# Minibinder mutations against a Roseobacteraceae peptide deformylase

The site on this peptide deformylase from Roseobacteraceae mixes aromatic rings and prolines with charged side chains and exposed loop backbone. A binder has to cover the nonpolar surface while leaving the polar groups either a partner or access to water. The candidate here is a 64-residue minibinder.

Target sequence: MAGVRSMIRTMREILTILEHPHPCLRTVCAPAKGEVNGLIRGMFDAMYRAPGRGLAAPQVGEPIRLFVMDPSWRDGLPDPRVFVNPEIVARQGHQVNEEACLSIPGTTRRLERARRVVLAYDGRNGRRQESFEGFVAAIVQHEVDHLDGVLILDHPQAA

Starting binder: VPDTTPAGRRRRFREYYEQHAEANAAEALDIYLASDDPDLKAALRRLMHERLREPARSDDGPRF

Computed backbone of the complex, before any changes:
Amino acid sequence: MAGVRSMIRTMREILTILEHPHPCLRTVCAPAKGEVNGLIRGMFDAMYRAPGRGLAAPQVGEPIRLFVMDPSWRDGLPDPRVFVNPEIVARQGHQVNEEACLSIPGTTRRLERARRVVLAYDGRNGRRQESFEGFVAAIVQHEVDHLDGVLILDHPQAA
Amino acid sequence: VPDTTPAGRRRRFREYYEQHAEANAAEALDIYLASDDPDLKAALRRLMHERLREPARSDDGPRF
Repeated sequence: MAGVRSMIRTMREILTILEHPHPCLRTVCAPAKGEVNGLIRGMFDAMYRAPGRGLAAPQVGEPIRLFVMDPSWRDGLPDPRVFVNPEIVARQGHQVNEEACLSIPGTTRRLERARRVVLAYDGRNGRRQESFEGFVAAIVQHEVDHLDGVLILDHPQAA
Repeated sequence: VPDTTPAGRRRRFREYYEQHAEANAAEALDIYLASDDPDLKAALRRLMHERLREPARSDDGPRF
């Protein structure tokens, strides 16, 4: 009687990262509801294989407000993070970074971002807020843009 | 009875790595995301780091 649970455990979700101009990349995403653990695992797997430091759910064909990131795994310090229903509630300062997008291969843009952001999101024990600065704040802003159908192509190039 | 030729050893290593790394990485990720214990998270980081060390890939890859 190990049928259904056994079959579920042996299935692997291999997610494809969608590339511009796929219409899902232009979707204003809906709130994430219900269990997303399988999707989260698939998103990390796709992000690490690409390789990337962030990935938003619309990039894998799921138009919901969810993104994952791991800003330091390529430096030997993996720190996977998940943000459900994220919202930037404060922005401060300015910085310029070169950004690339897993959904737009071969393109980089110099973008101005806020240097510091405060992000609200759904944690395990309720709504949380967290501050991010510098490079990690740029990742957060990049991924939240995806949830609103915004690509790096939409930003003016910085000097 | 293991295949002790060089090709056999490489195949067994690849199969072992894929089976154990995939399972271990999936469990490590779930535990890491659920935990606030810094000692446990530090140990899990080492395991995830070993799993994430794929053969070197030359790329100008995306930053995000």

All structures and binding outcomes here are predictions, with no laboratory measurement behind them. Each mutant is made from the baseline, the best design so far, and compared with it. Mutations are always in the binder.

## 1. P55F

P55, in helix 3, has no lasting contact with the target. With phenylalanine there, predicted binding is improved, and this mutant becomes the baseline. F55 lies against target Y48, R49 and W73, so the gain probably comes from covering aromatic surface that proline leaves open.

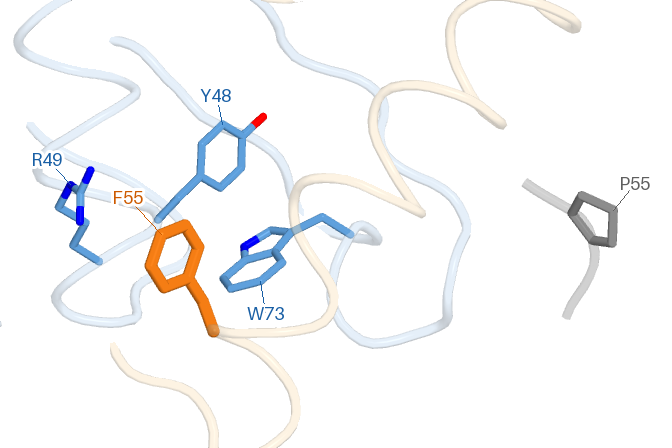
P55F with the old binder laid onto the new pose, showing the old side chain in gray, the new one in orange and target Y48, R49 and W73 in blue. Here and below, any dashes link polar atoms that lie close in one sampled model; the description keeps to bonds found in a majority of the models.

## 2. A25L and S58D

A25 in helix 2 makes no steady target contact, and loop residue S58 only grazes target R74. Computed binding goes up, and both mutations are kept.

Neither position changes its contacts, but binder L52 now reaches target P78, and binder P62 reaches target A100 and T108. An aspartate near R74 may be electrostatically favorable, though neither mutation can be credited alone.

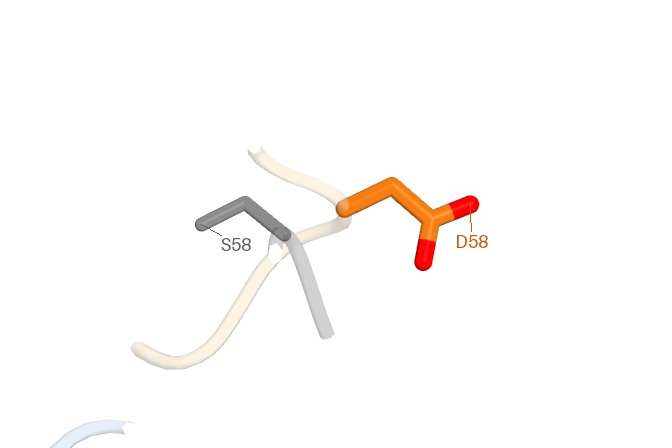
S58D with the old binder laid onto the new pose and no target residue near enough to draw.

## 3. Y32R

Y32, in helix 2, hydrogen-bonds to target D79 and rests against D79 and P80. Arginine brings a large predicted loss, so tyrosine stays. The mutant cannot be placed reliably on the target. Arginine could in principle pair with D79, but the ring's fit against this loop seems to matter more.

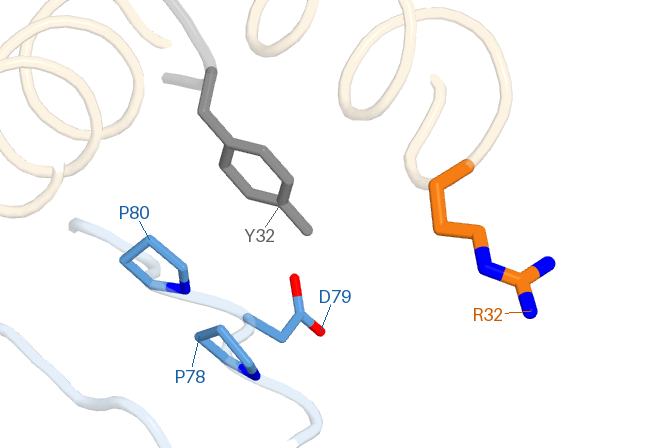
Y32R laid onto the earlier design's pose, beside target P78, D79 and P80.

## 4. R45A

From helix 3, R45 hydrogen-bonds to the backbone of target L77 and P78. Predicted binding is essentially unchanged with alanine, and the baseline stands. A45 only brushes P78, which suggests that those hydrogen bonds are worth little, perhaps because water replaces them easily.

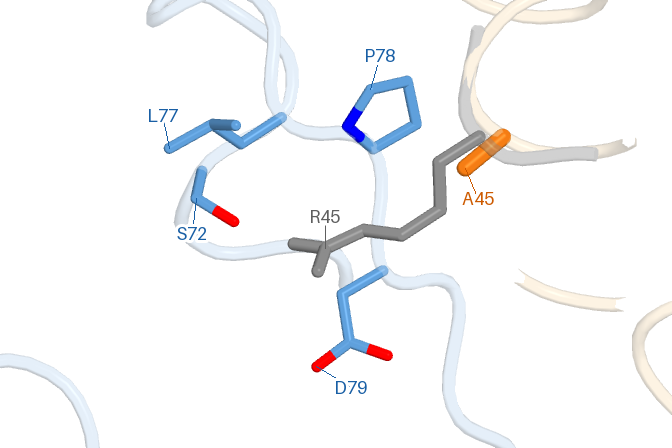
R45A near target S72, L77, P78 and D79.

## 5. S35A

S35 sits in the loop after helix 2, in marginal contact with target R124. The alanine mutant is about level by the score and is not kept. A35 is just as marginal, so the hydroxyl appears dispensable. Elsewhere, binder A56 gains contact with target W73 while binder P62 and R63 lose some packing.

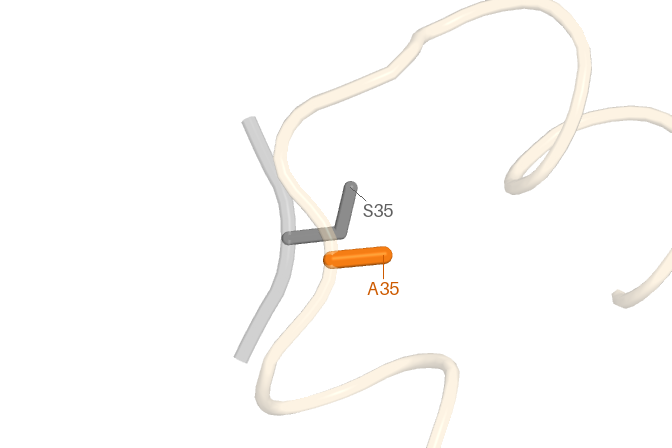
S35A, with no target residue close enough to show.

## 6. L52W

L52, in helix 3, nestles among target Y48, W73 and P78. With tryptophan, the binder is far less likely to bind, by the model, and leucine is retained. No dependable bound arrangement emerges. The indole is probably too large for the space that leucine fills.

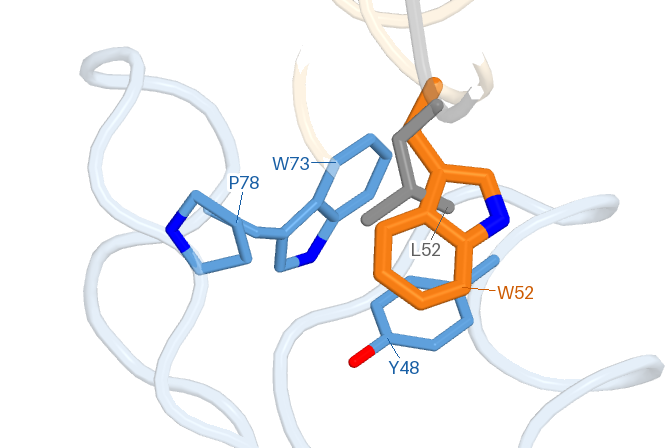
L52W among target Y48, W73 and P78.

## 7. F55P and R57K

Both positions are in helix 3, where F55 covers target Y48, R49 and W73 and R57 has no persistent partner. Predicted binding is reduced, and the pair is dropped.

P55 keeps only a glancing contact with W73, K57 finds no partner, and binder P62 loses target T108. Because mutant 1 tests the opposite change at position 55 alone, the missing ring is the likely cause.

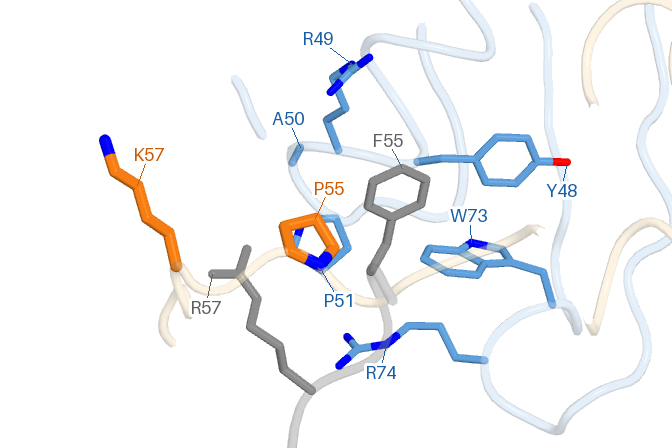
F55P and R57K with target Y48, R49, W73, R74 and their neighbors.

## 8. L29F

L29, in helix 2, sits against target F44 and P80. Computed binding goes down sharply with phenylalanine, so leucine stays. F29 keeps both partners and adds target Y48, so the contacts do not explain the loss. The larger, rigid ring may crowd the interface.

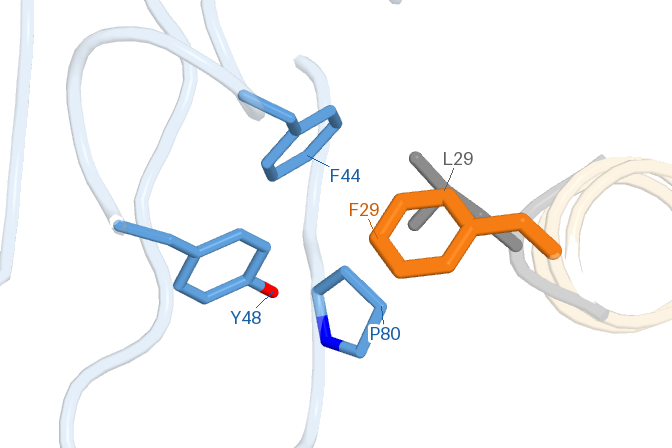
L29F beside target F44, Y48 and P80.

## 9. H49R

H49, in helix 3, lies over target G76 and P78. Arginine leaves predicted binding about the same and is not adopted. R49 keeps that packing and hydrogen-bonds to the G76 backbone. Binder L33 gains a backbone hydrogen bond to target R124, while binder L52 loses P78. These changes may be minor or may cancel.

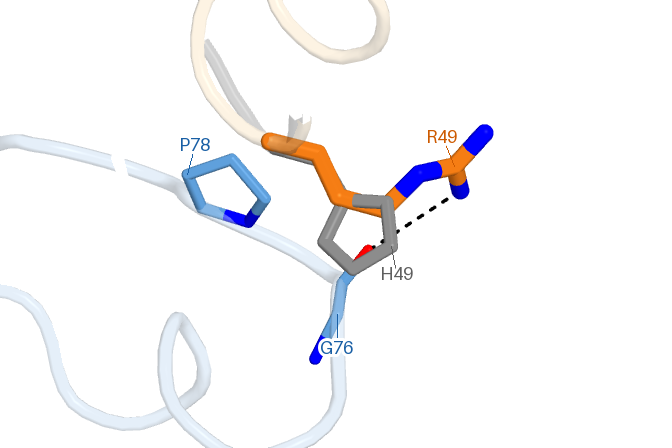
H49R next to target G76 and P78.

## 10. R57V and R63S

R57 in helix 3 has no stable target contact. R63, in the C-terminal tail, touches target F135 and makes a backbone hydrogen bond to target R53. The double mutant shows no clear predicted gain or loss, and the baseline holds.

V57 meets target W73 as binder F55 loses it, and S63 meets target L102 while binder P62 leaves target A100 and T108. Contacts appear to be traded with little net effect.

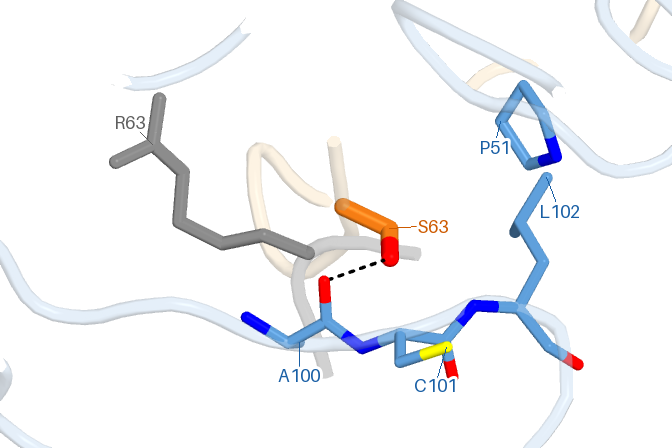
R63S with the old binder laid onto the new pose, near target P51, A100, C101 and L102.

## 11. F64W

The terminal F64 occupies a pocket lined by target E99, F135, A138, I139 and H142. Computed binding holds roughly steady with tryptophan, which is not carried forward. W64 keeps these partners and adds packing on target A100 and a hydrogen bond to its backbone, while binder P62 loses target A100 and T108. The pocket seems to accept either ring.

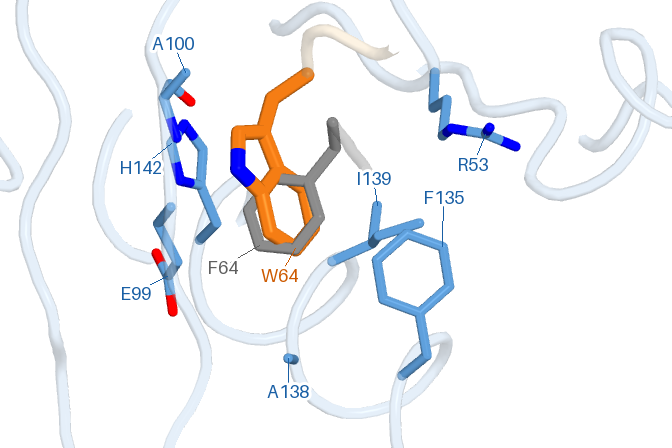
F64W with target R53, E99, A100, F135, A138, I139 and H142.

## 12. L33M and F64W

L33 in helix 2 touches target P80 and V82, and F64 sits in the pocket around target F135 and H142. Predicted binding is about unchanged, and neither mutation is kept.

M33 extends its reach to target F44 and R81, W64 adds target A100, and binder R45 loses its bond to target L77. Wider contact at these positions apparently adds little.

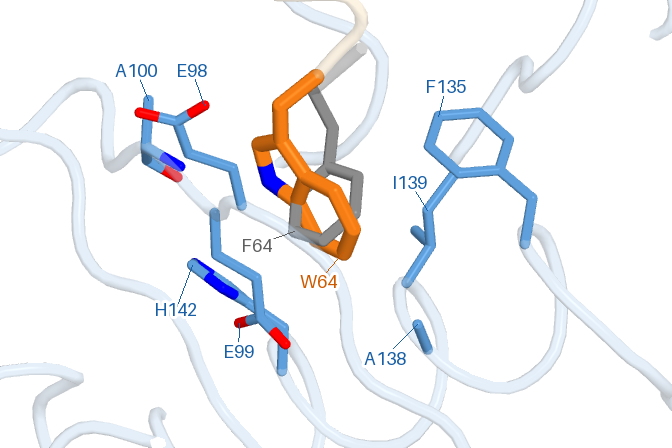
F64W in the double mutant, with target E98, E99, A100, F135, A138, I139 and H142.

## 13. R63P

Tail residue R63 contacts target F135 and, through its backbone, target R53. By the model, the proline mutant is about as likely to bind as the baseline, which remains in place.

P63 preserves the R53 hydrogen bond and leans on target E98, and binder L33, A56 and F64 pick up contacts. Proline has no backbone NH, so the bond presumably uses its carbonyl.

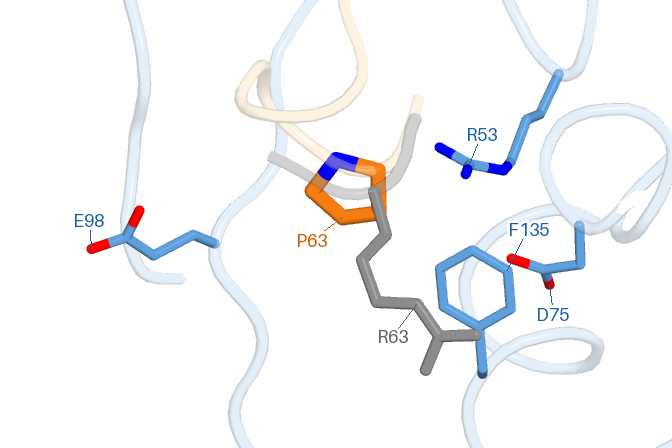
R63P with target R53, D75, E98 and F135.

## 14. L52Y

Tyrosine replaces the helix 3 leucine that fits between target Y48, W73 and P78. The mutant is far inferior by the score and is discarded.

Y52 hydrogen-bonds to target D45 and still touches Y48 and W73, but no longer P78. Binder F55 loses both of those aromatic partners, and binder R45 loses its bond to target L77. Together with L52W, this suggests that a bulky ring here disrupts packing at a cost the new hydrogen bond cannot repay.

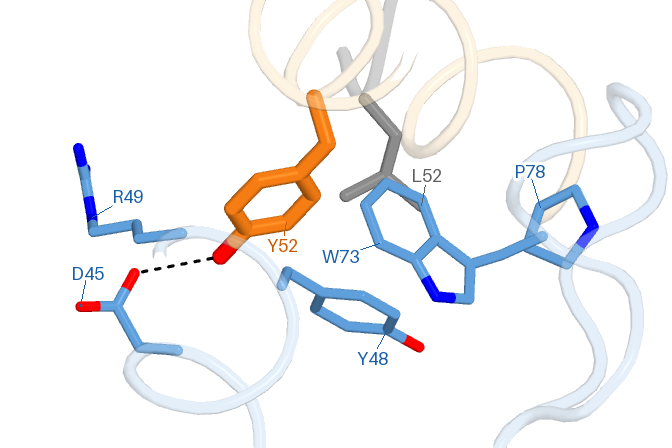
L52Y with target D45, Y48, R49, W73 and P78.

## 15. R63G

Glycine removes the side chain of R63, the tail residue that touches target F135 and bonds to target R53. Computed binding scarcely moves, and arginine stays.

The backbone bond to R53 survives. Target A100 loses binder P62 but gains a backbone bond with binder F64, and binder A56 reaches target W73. With serine and proline also tolerated, the side chain at position 63 seems to matter little.

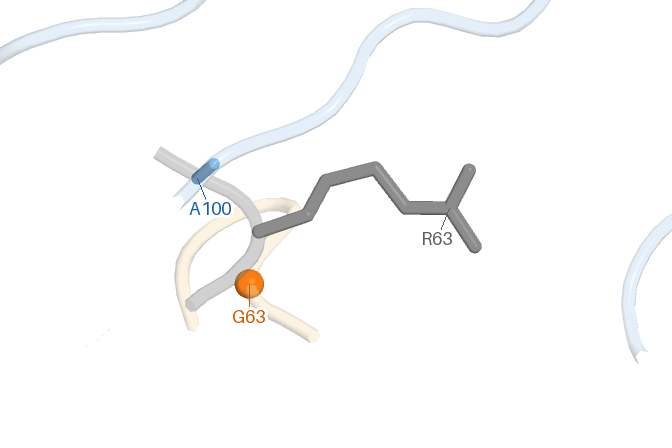
R63G with the old binder laid onto the new pose, near target A100.

## 16. A28L

A28, in helix 2, has no lasting contact with the target. Leucine gives a large predicted gain, and this mutant becomes the baseline.

L28 has no steady target contact either, so direct packing does not explain the result. Binder L33 gains a backbone hydrogen bond to target R124. Binder R63 now touches target P51 and pairs backbone to backbone with target R53, while binder P62 loses target A100 and T108. The leucine may act indirectly by steadying the binder's own fold.

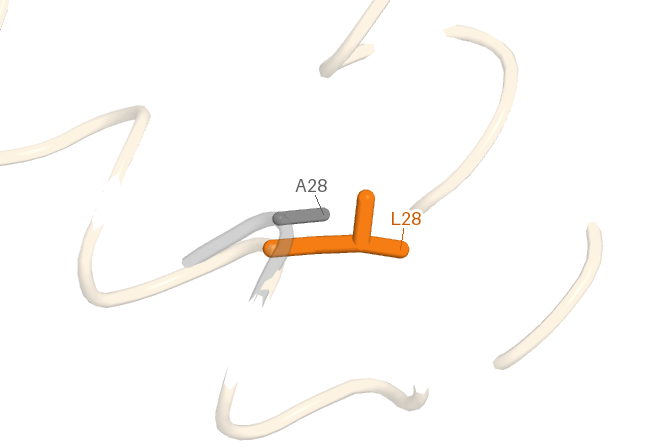
A28L, with no target residue within drawing range.

## 17. L33A

In the baseline, L33 of helix 2 rests on target V82 and makes a backbone hydrogen bond to target R124. Predicted binding is reduced with alanine, so leucine is kept. A33 retains the hydrogen bond but no longer reaches V82, and binder R63 loses target P51 and L102. Since methionine is tolerated in mutant 12, this position probably needs a sizeable nonpolar side chain.

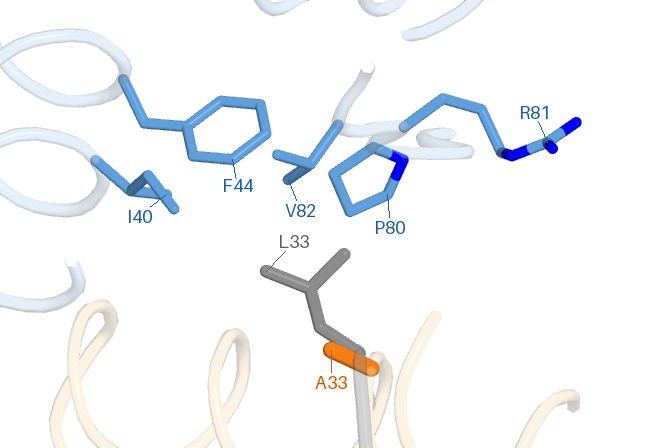
L33A facing target I40, F44, P80, R81 and V82.

## The best design and what the target wants

The best design is mutant 16, which carries A25L, A28L, P55F and S58D. Its predicted binding is greatly improved over the start, and its interface is modelled with confidence.

Final binder: VPDTTPAGRRRRFREYYEQHAEANLAELLDIYLASDDPDLKAALRRLMHERLREFARDDDGPRF

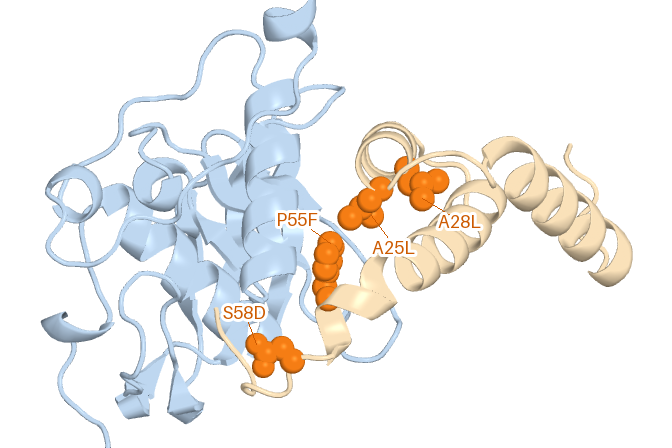
The whole final complex, with the target pale blue, the binder pale orange and the side chains that differ from the start as orange spheres.

The predictions favor close-fitting nonpolar cover of target F44, Y48, W73, P78, P80 and V82. On the binder, that means leucines at 29 and 52, tyrosine at 32 against target D79 and P80, leucine or methionine at 33, and phenylalanine at 55. Leucine at 28 is strongly favored despite lacking steady target contact. Binder L25 and D58, which meet target Y48 and R74 respectively in the final model, are supported only as a pair.

Phenylalanine and tryptophan at binder position 64 serve about equally in the pocket around target F135 and H142, and positions 35, 45, 49, 57 and 63 appear tolerant. The predictions argue against aromatic rings at 29 or 52, arginine at 32, alanine at 33 and proline at 55. They also give no reason to chase an extra hydrogen bond at the expense of nonpolar fit.